A protein surface that mixes arginine and lysine with small nonpolar patches poses an awkward problem: a binder must accommodate the charges, which are costly to strip of water, while covering the hydrocarbon between them. Such a site lay on an AlpA family phage regulatory protein from an unclassified Cellvibrio, the target here for an 83-residue helical minibinder. All the structures and binding effects described below were computed, and none was measured.

Target sequence: MNLKVLRKPEVLATTGWSRSTLHVRIKENLFVPPISLGERAIGFLAHETDAVLAAMISGKSKEQIKALVASLVAQRKNEGATQ

Starting binder: MKKLSKEKDEMLKKEMFEDVLLFKDENEEKIWKEIEKLKKEEGELSFSELAELVLEAMKEYYDKEDYEFMKKLFKEMEEKAAQ

Backbone model:
């Protein structure tokens, strides 16, 4: 798996969301939480962004998207160990 | 008058700074300096006092829509904790 990190402007451009919409979706577990890139910097894993967008495009329910988000976050702990 | 327990007050302050980090524009070094200063003083201020100062700092750097979103967010956080 190739890990690519997107910064917030890229995520907003890709989704078409406002900053506040992105914020609300993250707080509601309808989008993935960011990862830390340092002291005060955050980013988003590109493959996670793609997965959530694909689920939205295919018409998944909010509950299905929340389950997907939880699964993606859980996979983060395995990325350094299982490759 | 709804006085928050010390435990709830500290929890709200932690949550507020997490929300600010999630929301902030990476290009706004000056606002980050002001937020960092306020974070060092958080033990001396209530959530309500600190939120007012954080919002005042944000007012200089965010457009009205983003500022009003954060203002509403902090107000709702406090109201929910007071119930």

The starting binder met the target mainly through helix 1, the loop after it, and helix 4. Each new design was made from the best so far, called the working design, and compared with it.

The first design changed Lys24 to Ala in the loop and Leu73 to Val in helix 4. Lys24 had hydrogen-bonded through its backbone to the target's Lys8, and also to the backbone of the target's Arg40, while Leu73 had rested on the target's His23. This form of the binder was predicted to grip more tightly, and it became the working design. Ala24 only grazed the target's Lys8, and Val73 made no lasting contact. Removing a positive charge near basic residues may have helped, but the two mutations were not separated.

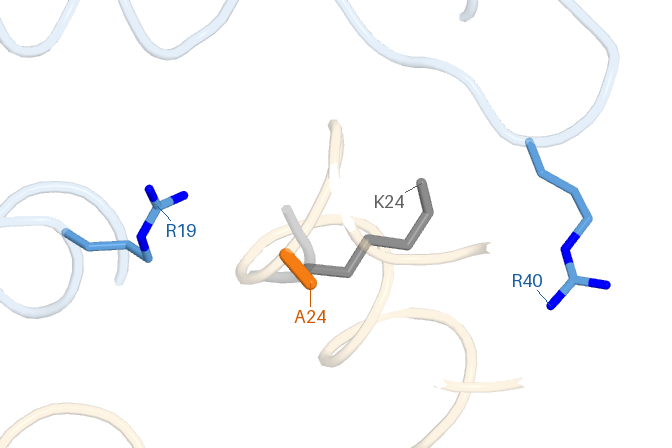
Lys24 to Ala near the target's Arg19 and Arg40, with the old side chain in gray, the new one in orange and target residues in blue. These views use one predicted model apiece and draw its polar contacts as dashes; some don't hold up in repeat predictions, and the text doesn't count them.

Next came Leu21 to Lys in helix 1, where leucine had lain against the target's Arg40 and Ile42. Interaction was predicted to be favoured, and the mutation was kept. Lys21 preserved that packing, extended it to the target's Ala41, and hydrogen-bonded to the target's Ser36 and the backbone of its Gly38. Elsewhere, the binder's Asp19 gained a hydrogen bond to the target's His23, and the binder's Asp25 a salt bridge to the target's Lys8. Lysine probably suited this spot because its hydrocarbon stem could pack like leucine while its amino group reached oxygen atoms beyond.

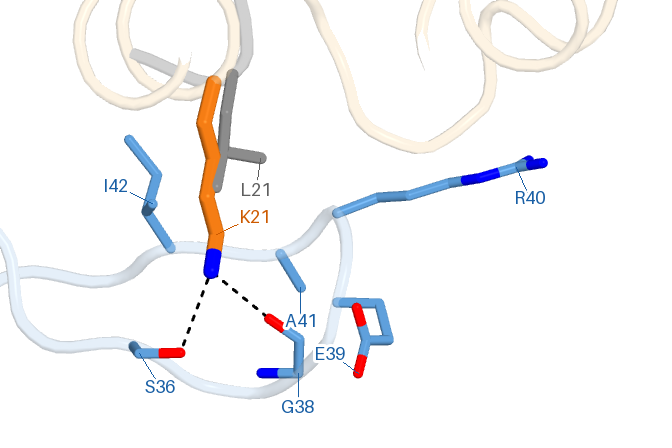
Leu21 to Lys beside the target's Ser36, Gly38, Arg40 and Ile42.

The third design combined Trp32 to Tyr in helix 2 with Asp66 to Lys and Phe69 to Trp in helix 4. Trp32 had leaned on the target's Arg40, Asp66 had paired with its Arg19, and Phe69 had covered its Ser20, His23 and Val24. In silico, affinity fell far below that of the working design, and the variant was dropped. No reliable bound arrangement emerged. Placing lysine opposite an arginine was a plausible cause, though either ring change could have contributed.

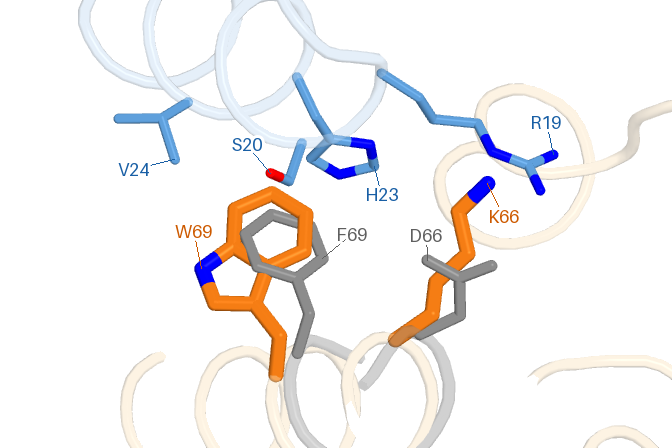
Phe69 to Trp and Asp66 to Lys, overlaid on the earlier pose, near the target's Arg19, Ser20, His23 and Val24.

Phe69 to Trp was then joined by Phe23 to Ser in helix 1 and Glu28 to Val in the loop. Phe23 had packed against the target's Arg19 and made backbone hydrogen bonds to it and to the target's Lys8; Glu28 had only brushed that arginine. The predicted grip was far weaker, and the design was set aside. Its position on the target was uncertain. Serine could not replace a ring's packing surface, and tryptophan may have been too large for the site of Phe69, but neither effect was isolated.

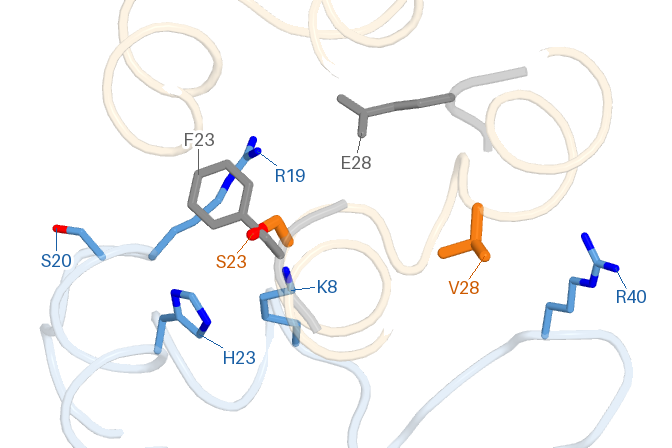
Phe23 to Ser and Glu28 to Val near the target's Lys8, Arg19 and His23.

Another design carried Asp19 to Asn, Trp32 to Glu and Phe69 to Thr. Asp19 had engaged the target's His23 and formed a salt bridge with its Lys27, while the two rings had covered the target's Arg40 and the patch around its His23, respectively. Interaction was computed to be strongly disfavoured, so none was retained. The binder found no convincing placement, perhaps because it had surrendered a charge pair and much aromatic surface at once.

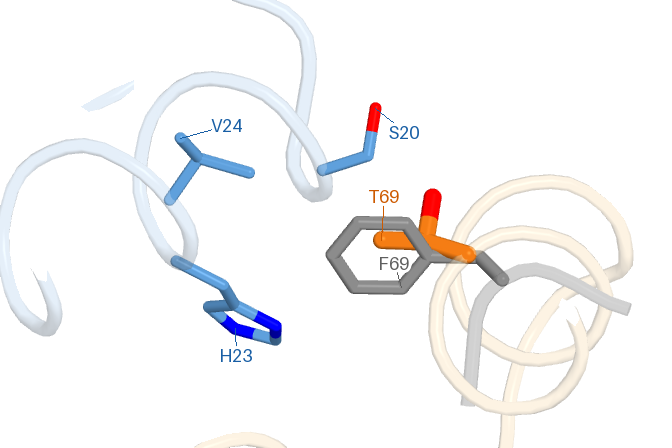
Phe69 to Thr opposite the target's Ser20, His23 and Val24.

The sixth design changed Lys2 to Ile near the amino terminus, and Phe47 to Tyr and Leu53 to Lys in helix 3. None of these positions had been in steady contact with the target. Computed affinity improved, and all three mutations entered the working design. The new side chains also stayed clear of the target, so the contacts offered no explanation.

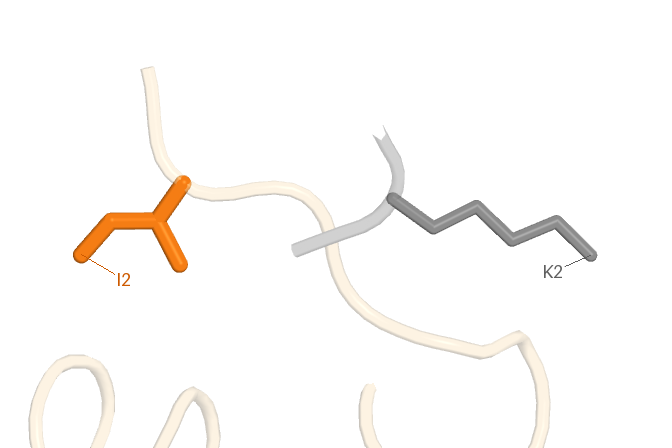
Lys2 to Ile, with the old binder overlaid on the new pose and no target residue near enough to draw.

Lys21 to Asp, Ala24 to Gln and Phe69 to Ser were tried together. Lys21 had reached along the target from Ser36 to Ile42, Ala24 had lightly touched the target's Lys8 and Arg19, and Phe69 had covered the patch around the target's His23. This form was expected to hold far less tightly and was discarded. No bound structure could be assigned with confidence. Aspartate lacked lysine's reach and donor group, and serine lacked a ring, so either might have been responsible.

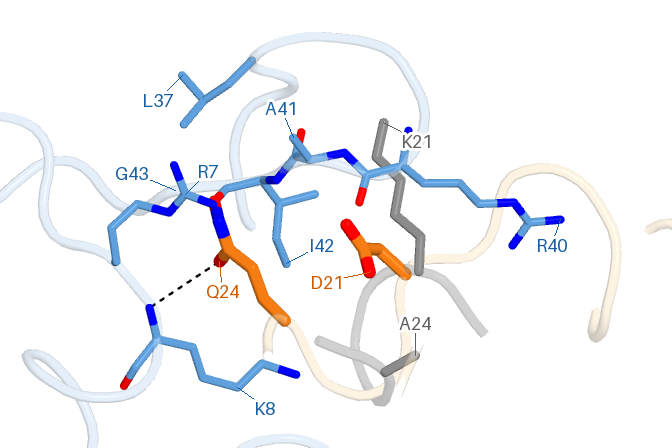
Lys21 to Asp and Ala24 to Gln near the target's Arg7, Lys8, Arg40 and Ile42.

The loop then received Ala24 to Leu, Glu26 to Met and Glu28 to Met. Glu26 had formed a salt bridge with the target's Arg7 and lain against its Arg40 and Ala41; the other two had made only glancing contacts. Interaction was predicted to be heavily disfavoured, and the working design stood. The variant had no dependable docking position. Trading acids for nonpolar side chains probably left the loop poorly matched to the basic surface opposite.

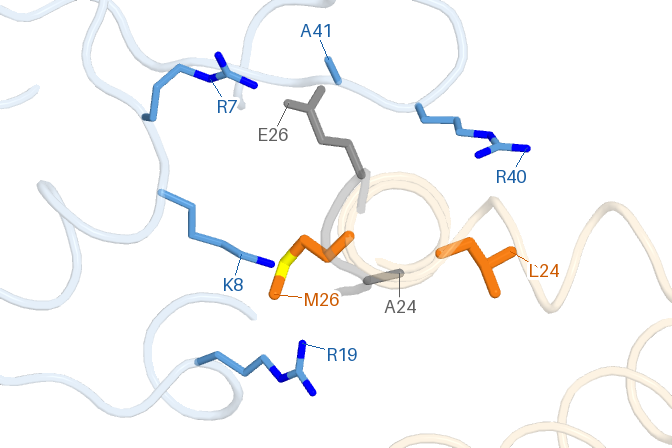
Glu26 to Met and Ala24 to Leu, overlaid on the earlier pose, near the target's Arg7, Lys8 and Arg40.

Lys21 to Glu, made alone, reversed the charge of the side chain that had bonded to the target's Ser36 and Gly38. In silico, affinity declined steeply, and lysine was retained. Glu21 made no persistent contact. The binder's Asp66 also lost its salt bridge to the target's Arg19, while the binder's Asp19 lost its hydrogen bond, and Met70 its packing, with the target's His23. A carboxylate cannot donate hydrogen bonds to backbone carbonyls, which may explain why an acid fared badly even beside the target's Arg40.

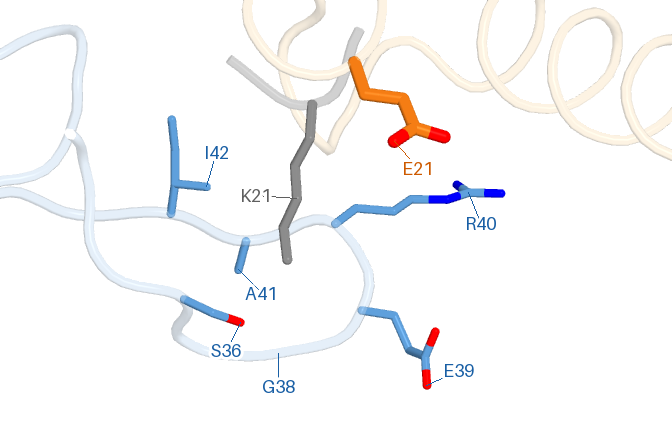
Lys21 to Glu beside the target's Ser36, Gly38 and Arg40.

The tenth design changed Lys30 to Glu, Glu34 to Asp and Glu41 to Lys, all at helix 2 positions without regular target contact. Its modelled grip was weaker, and it was not kept. The replacements made no steady contact either, leaving the decline unexplained by the interface.

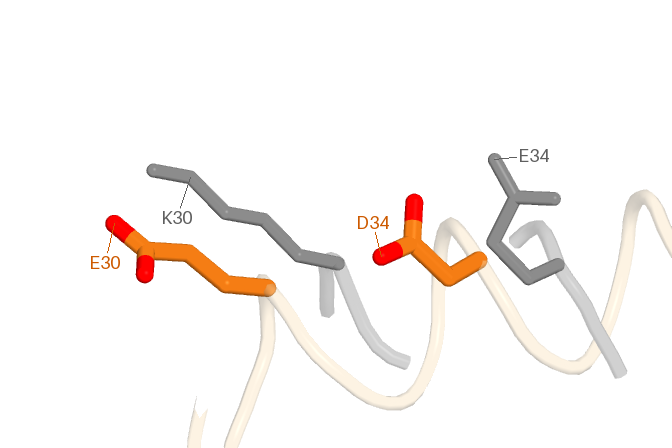
Lys30 to Glu and Glu34 to Asp, with no target residue close enough to show.

Glu15 to Pro in helix 1 was combined with Lys21 to Glu and Glu26 to Ala. Glu15 had paired with the target's Lys27, Glu26 with its Arg7, and Lys21 had bonded to its Ser36 and Gly38. Interaction was expected to be strongly disfavoured, and the design was abandoned. No trustworthy complex was obtained. Glu21 alone had already caused a large predicted loss, so any further cost of removing the salt bridges or putting proline in a helix could not be judged.

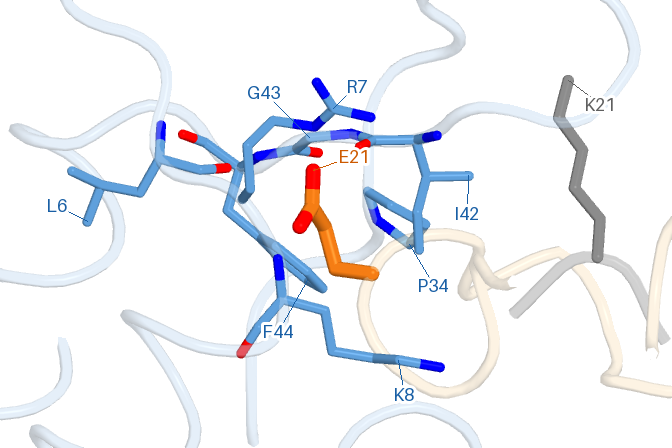
Lys21 to Glu, overlaid on the earlier pose, near the target's Lys8, Pro34 and Ile42.

Lys21 to Trp put a broad ring in place of the flexible chain that had packed on the target's Arg40, Ala41 and Ile42. Computed affinity dropped far below that of the working design, which remained unchanged. Trp21 did pack against the target's Pro34, Ser36, Arg40 and Ile42, and hydrogen-bonded to the backbone of its Glu39. That packing apparently could not make up for lysine's bonds to the target's Ser36 and Gly38.

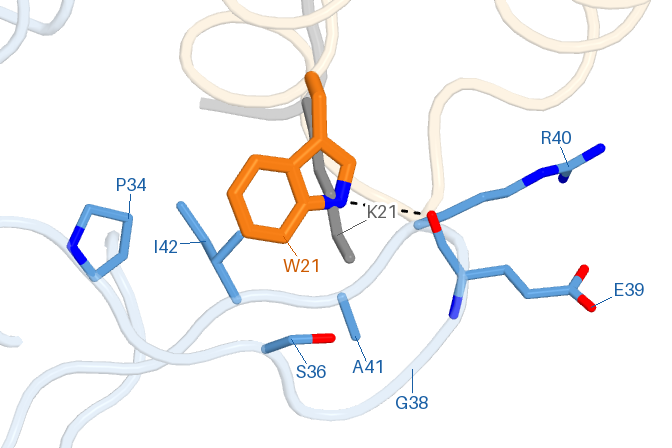
Lys21 to Trp among the target's Pro34, Ser36, Glu39, Arg40 and Ile42.

Asp25 to Gly, Glu26 to Asn and Glu29 to Asp altered the loop and the start of helix 2. Asp25 had formed salt bridges with the target's Lys8 and Arg19, Glu26 with its Arg7, and Glu29 with its Arg40. The predicted hold was much weaker, and the mutations were rejected. Gly25 and Asp29 scarcely reached the target, while Asn26 bonded to the backbone of the target's Ile42. The binder's Asp19 and Lys21 also lost hydrogen bonds to the target's His23 and Ser36, respectively. Since Asp29 kept its charge yet lost its salt bridge, length seemed to matter as well.

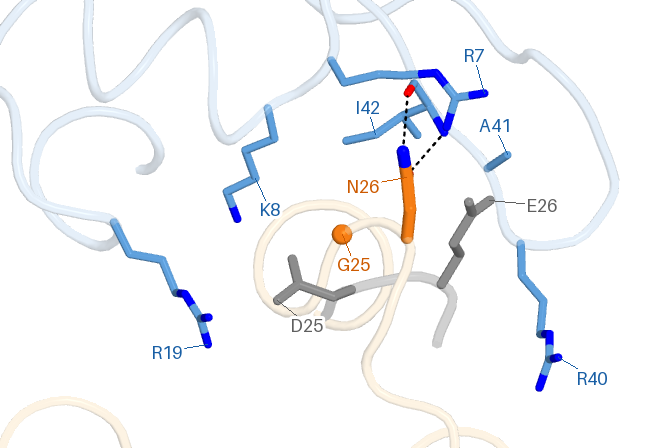
Glu26 to Asn and Asp25 to Gly near the target's Arg7, Lys8, Arg19 and Ile42.

The next design paired Lys33 to Glu in helix 2 with Met77 to Tyr in helix 4. Lys33 had skimmed the target's Arg40, and Met77 had packed on its Lys27. Interaction was computed to be greatly disfavoured, and neither was kept. Glu33 made no stable contact, whereas Tyr77 hydrogen-bonded to the target's Lys27. These modest changes did not account for so large a loss.

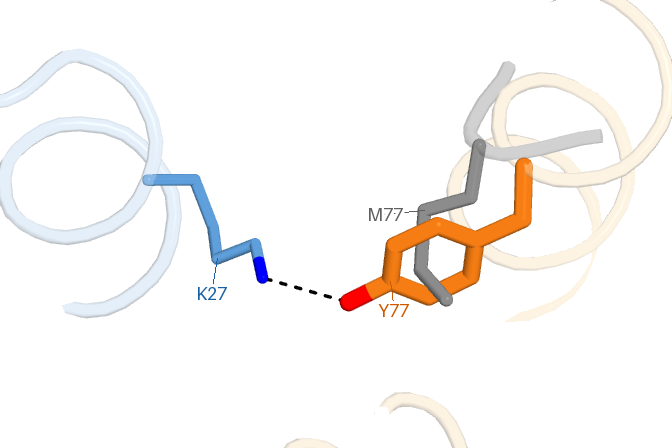
Met77 to Tyr beside the target's Lys27.

Lys21 to Phe placed a purely nonpolar ring where lysine had both packed and donated hydrogen bonds. In silico, affinity fell sharply, and lysine again stayed. Phe21 did not settle against the target, and the binder's Asp19, Asp66 and Met70 lost the same contacts as with Glu21. A rigid ring with no donor group was presumably unable to follow lysine's path.

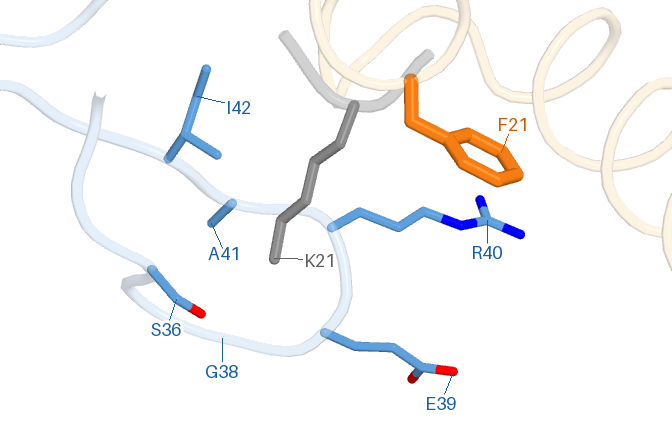
Lys21 to Phe near the target's Ser36, Gly38, Arg40 and Ile42.

Glu15 to His, Glu26 to Gln and Glu28 to Ala replaced acids that had, respectively, paired with the target's Lys27, paired with its Arg7 and grazed its Arg19. This form was predicted to grip far more loosely and was not adopted. His15 and Ala28 made no steady contact, and Gln26 merely brushed the target's Pro9. The binder's Asp25 gained packing on the target's Ile42, but its Lys21 and Asp19 lost their hydrogen bonds. Glutamine preserved glutamate's size without its salt bridge, suggesting that lost charge contributed.

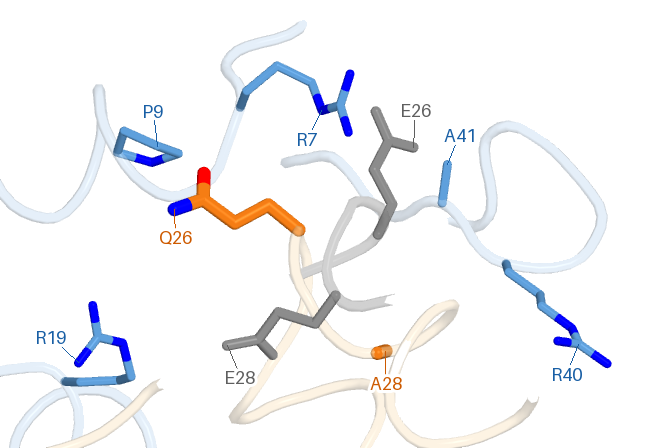
Glu26 to Gln and Glu28 to Ala near the target's Arg7, Pro9, Arg19 and Arg40.

Another design combined Glu44 to Asn in helix 2, Tyr61 to Thr in helix 3 and Val73 to Phe in helix 4. Only Val73 had touched the target, and then lightly, at His23 and Lys27. Interaction was predicted to be favoured, and this became the working design. Phe73 packed against both target residues, while Asn44 and Thr61 stayed out of contact. The binder's Tyr62 gained a hydrogen bond to the target's Arg19, though the binder's Asp19 lost its own to the target's His23. The ring plausibly filled space that valine could not, but it was never tested alone.

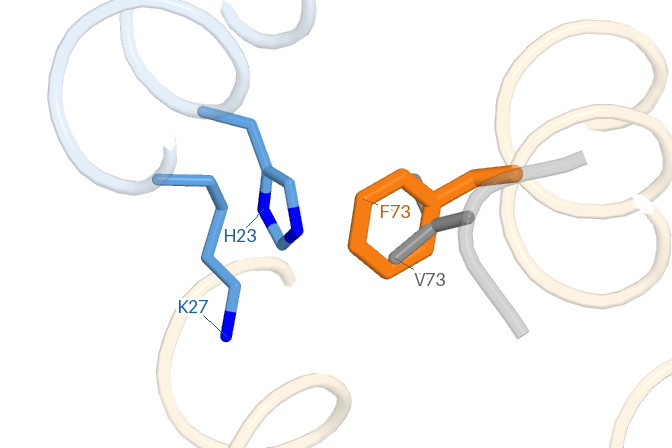
Val73 to Phe against the target's His23 and Lys27.

This was the best design overall, with a confidently modelled interface and predicted binding far better than at the start. It carried Lys2 to Ile, Leu21 to Lys, Lys24 to Ala, Glu44 to Asn, Phe47 to Tyr, Leu53 to Lys, Tyr61 to Thr and Leu73 to Phe.

Final binder: MIKLSKEKDEMLKKEMFEDVKLFADENEEKIWKEIEKLKKEEGNLSYSELAEKVLEAMKETYDKEDYEFMKKFFKEMEEKAAQ

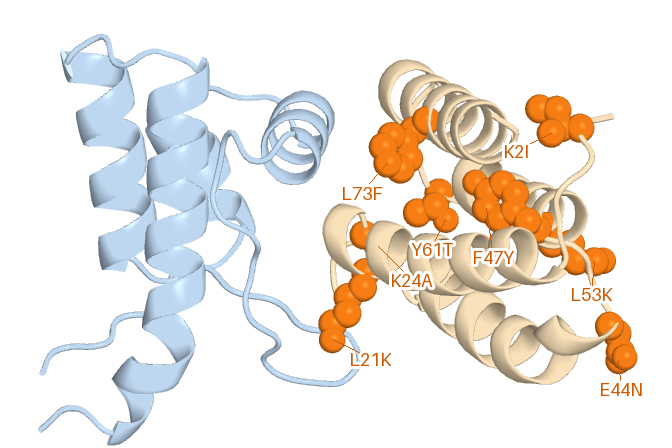
The final complex, with the target in pale blue, the binder in pale orange and side chains that differ from the start as orange spheres.

The predictions favoured a binder that met the target's basic residues with acids: Glu26 for the target's Arg7, Asp25 for its Lys8 and Arg19, Glu28 and Asp66 for its Arg19, Asp19 for its Lys27, and Glu29 and Glu36 for its Arg40. They also favoured broad nonpolar cover, with the binder's Leu22, Phe23, Phe69 and Phe73 gathered around the target's His23, and the binder's Trp32 and Tyr62 against the target's Arg40 and Arg19. Binder positions 22 to 24 anchored the target's Lys8 through their backbone, with a small alanine sufficing at 24. Most of these preferences rested on modelled contacts and grouped mutations.

The clearest preference, established by single mutations, was for lysine at binder position 21, long enough to pack on the target's Arg40 and Ile42 and donate hydrogen bonds to its Ser36 and the backbone of its Gly38 and Glu39. The predictions argued against an acid or an aromatic ring there and, less decisively, against stripping the loop of its acids or replacing the binder's Phe69.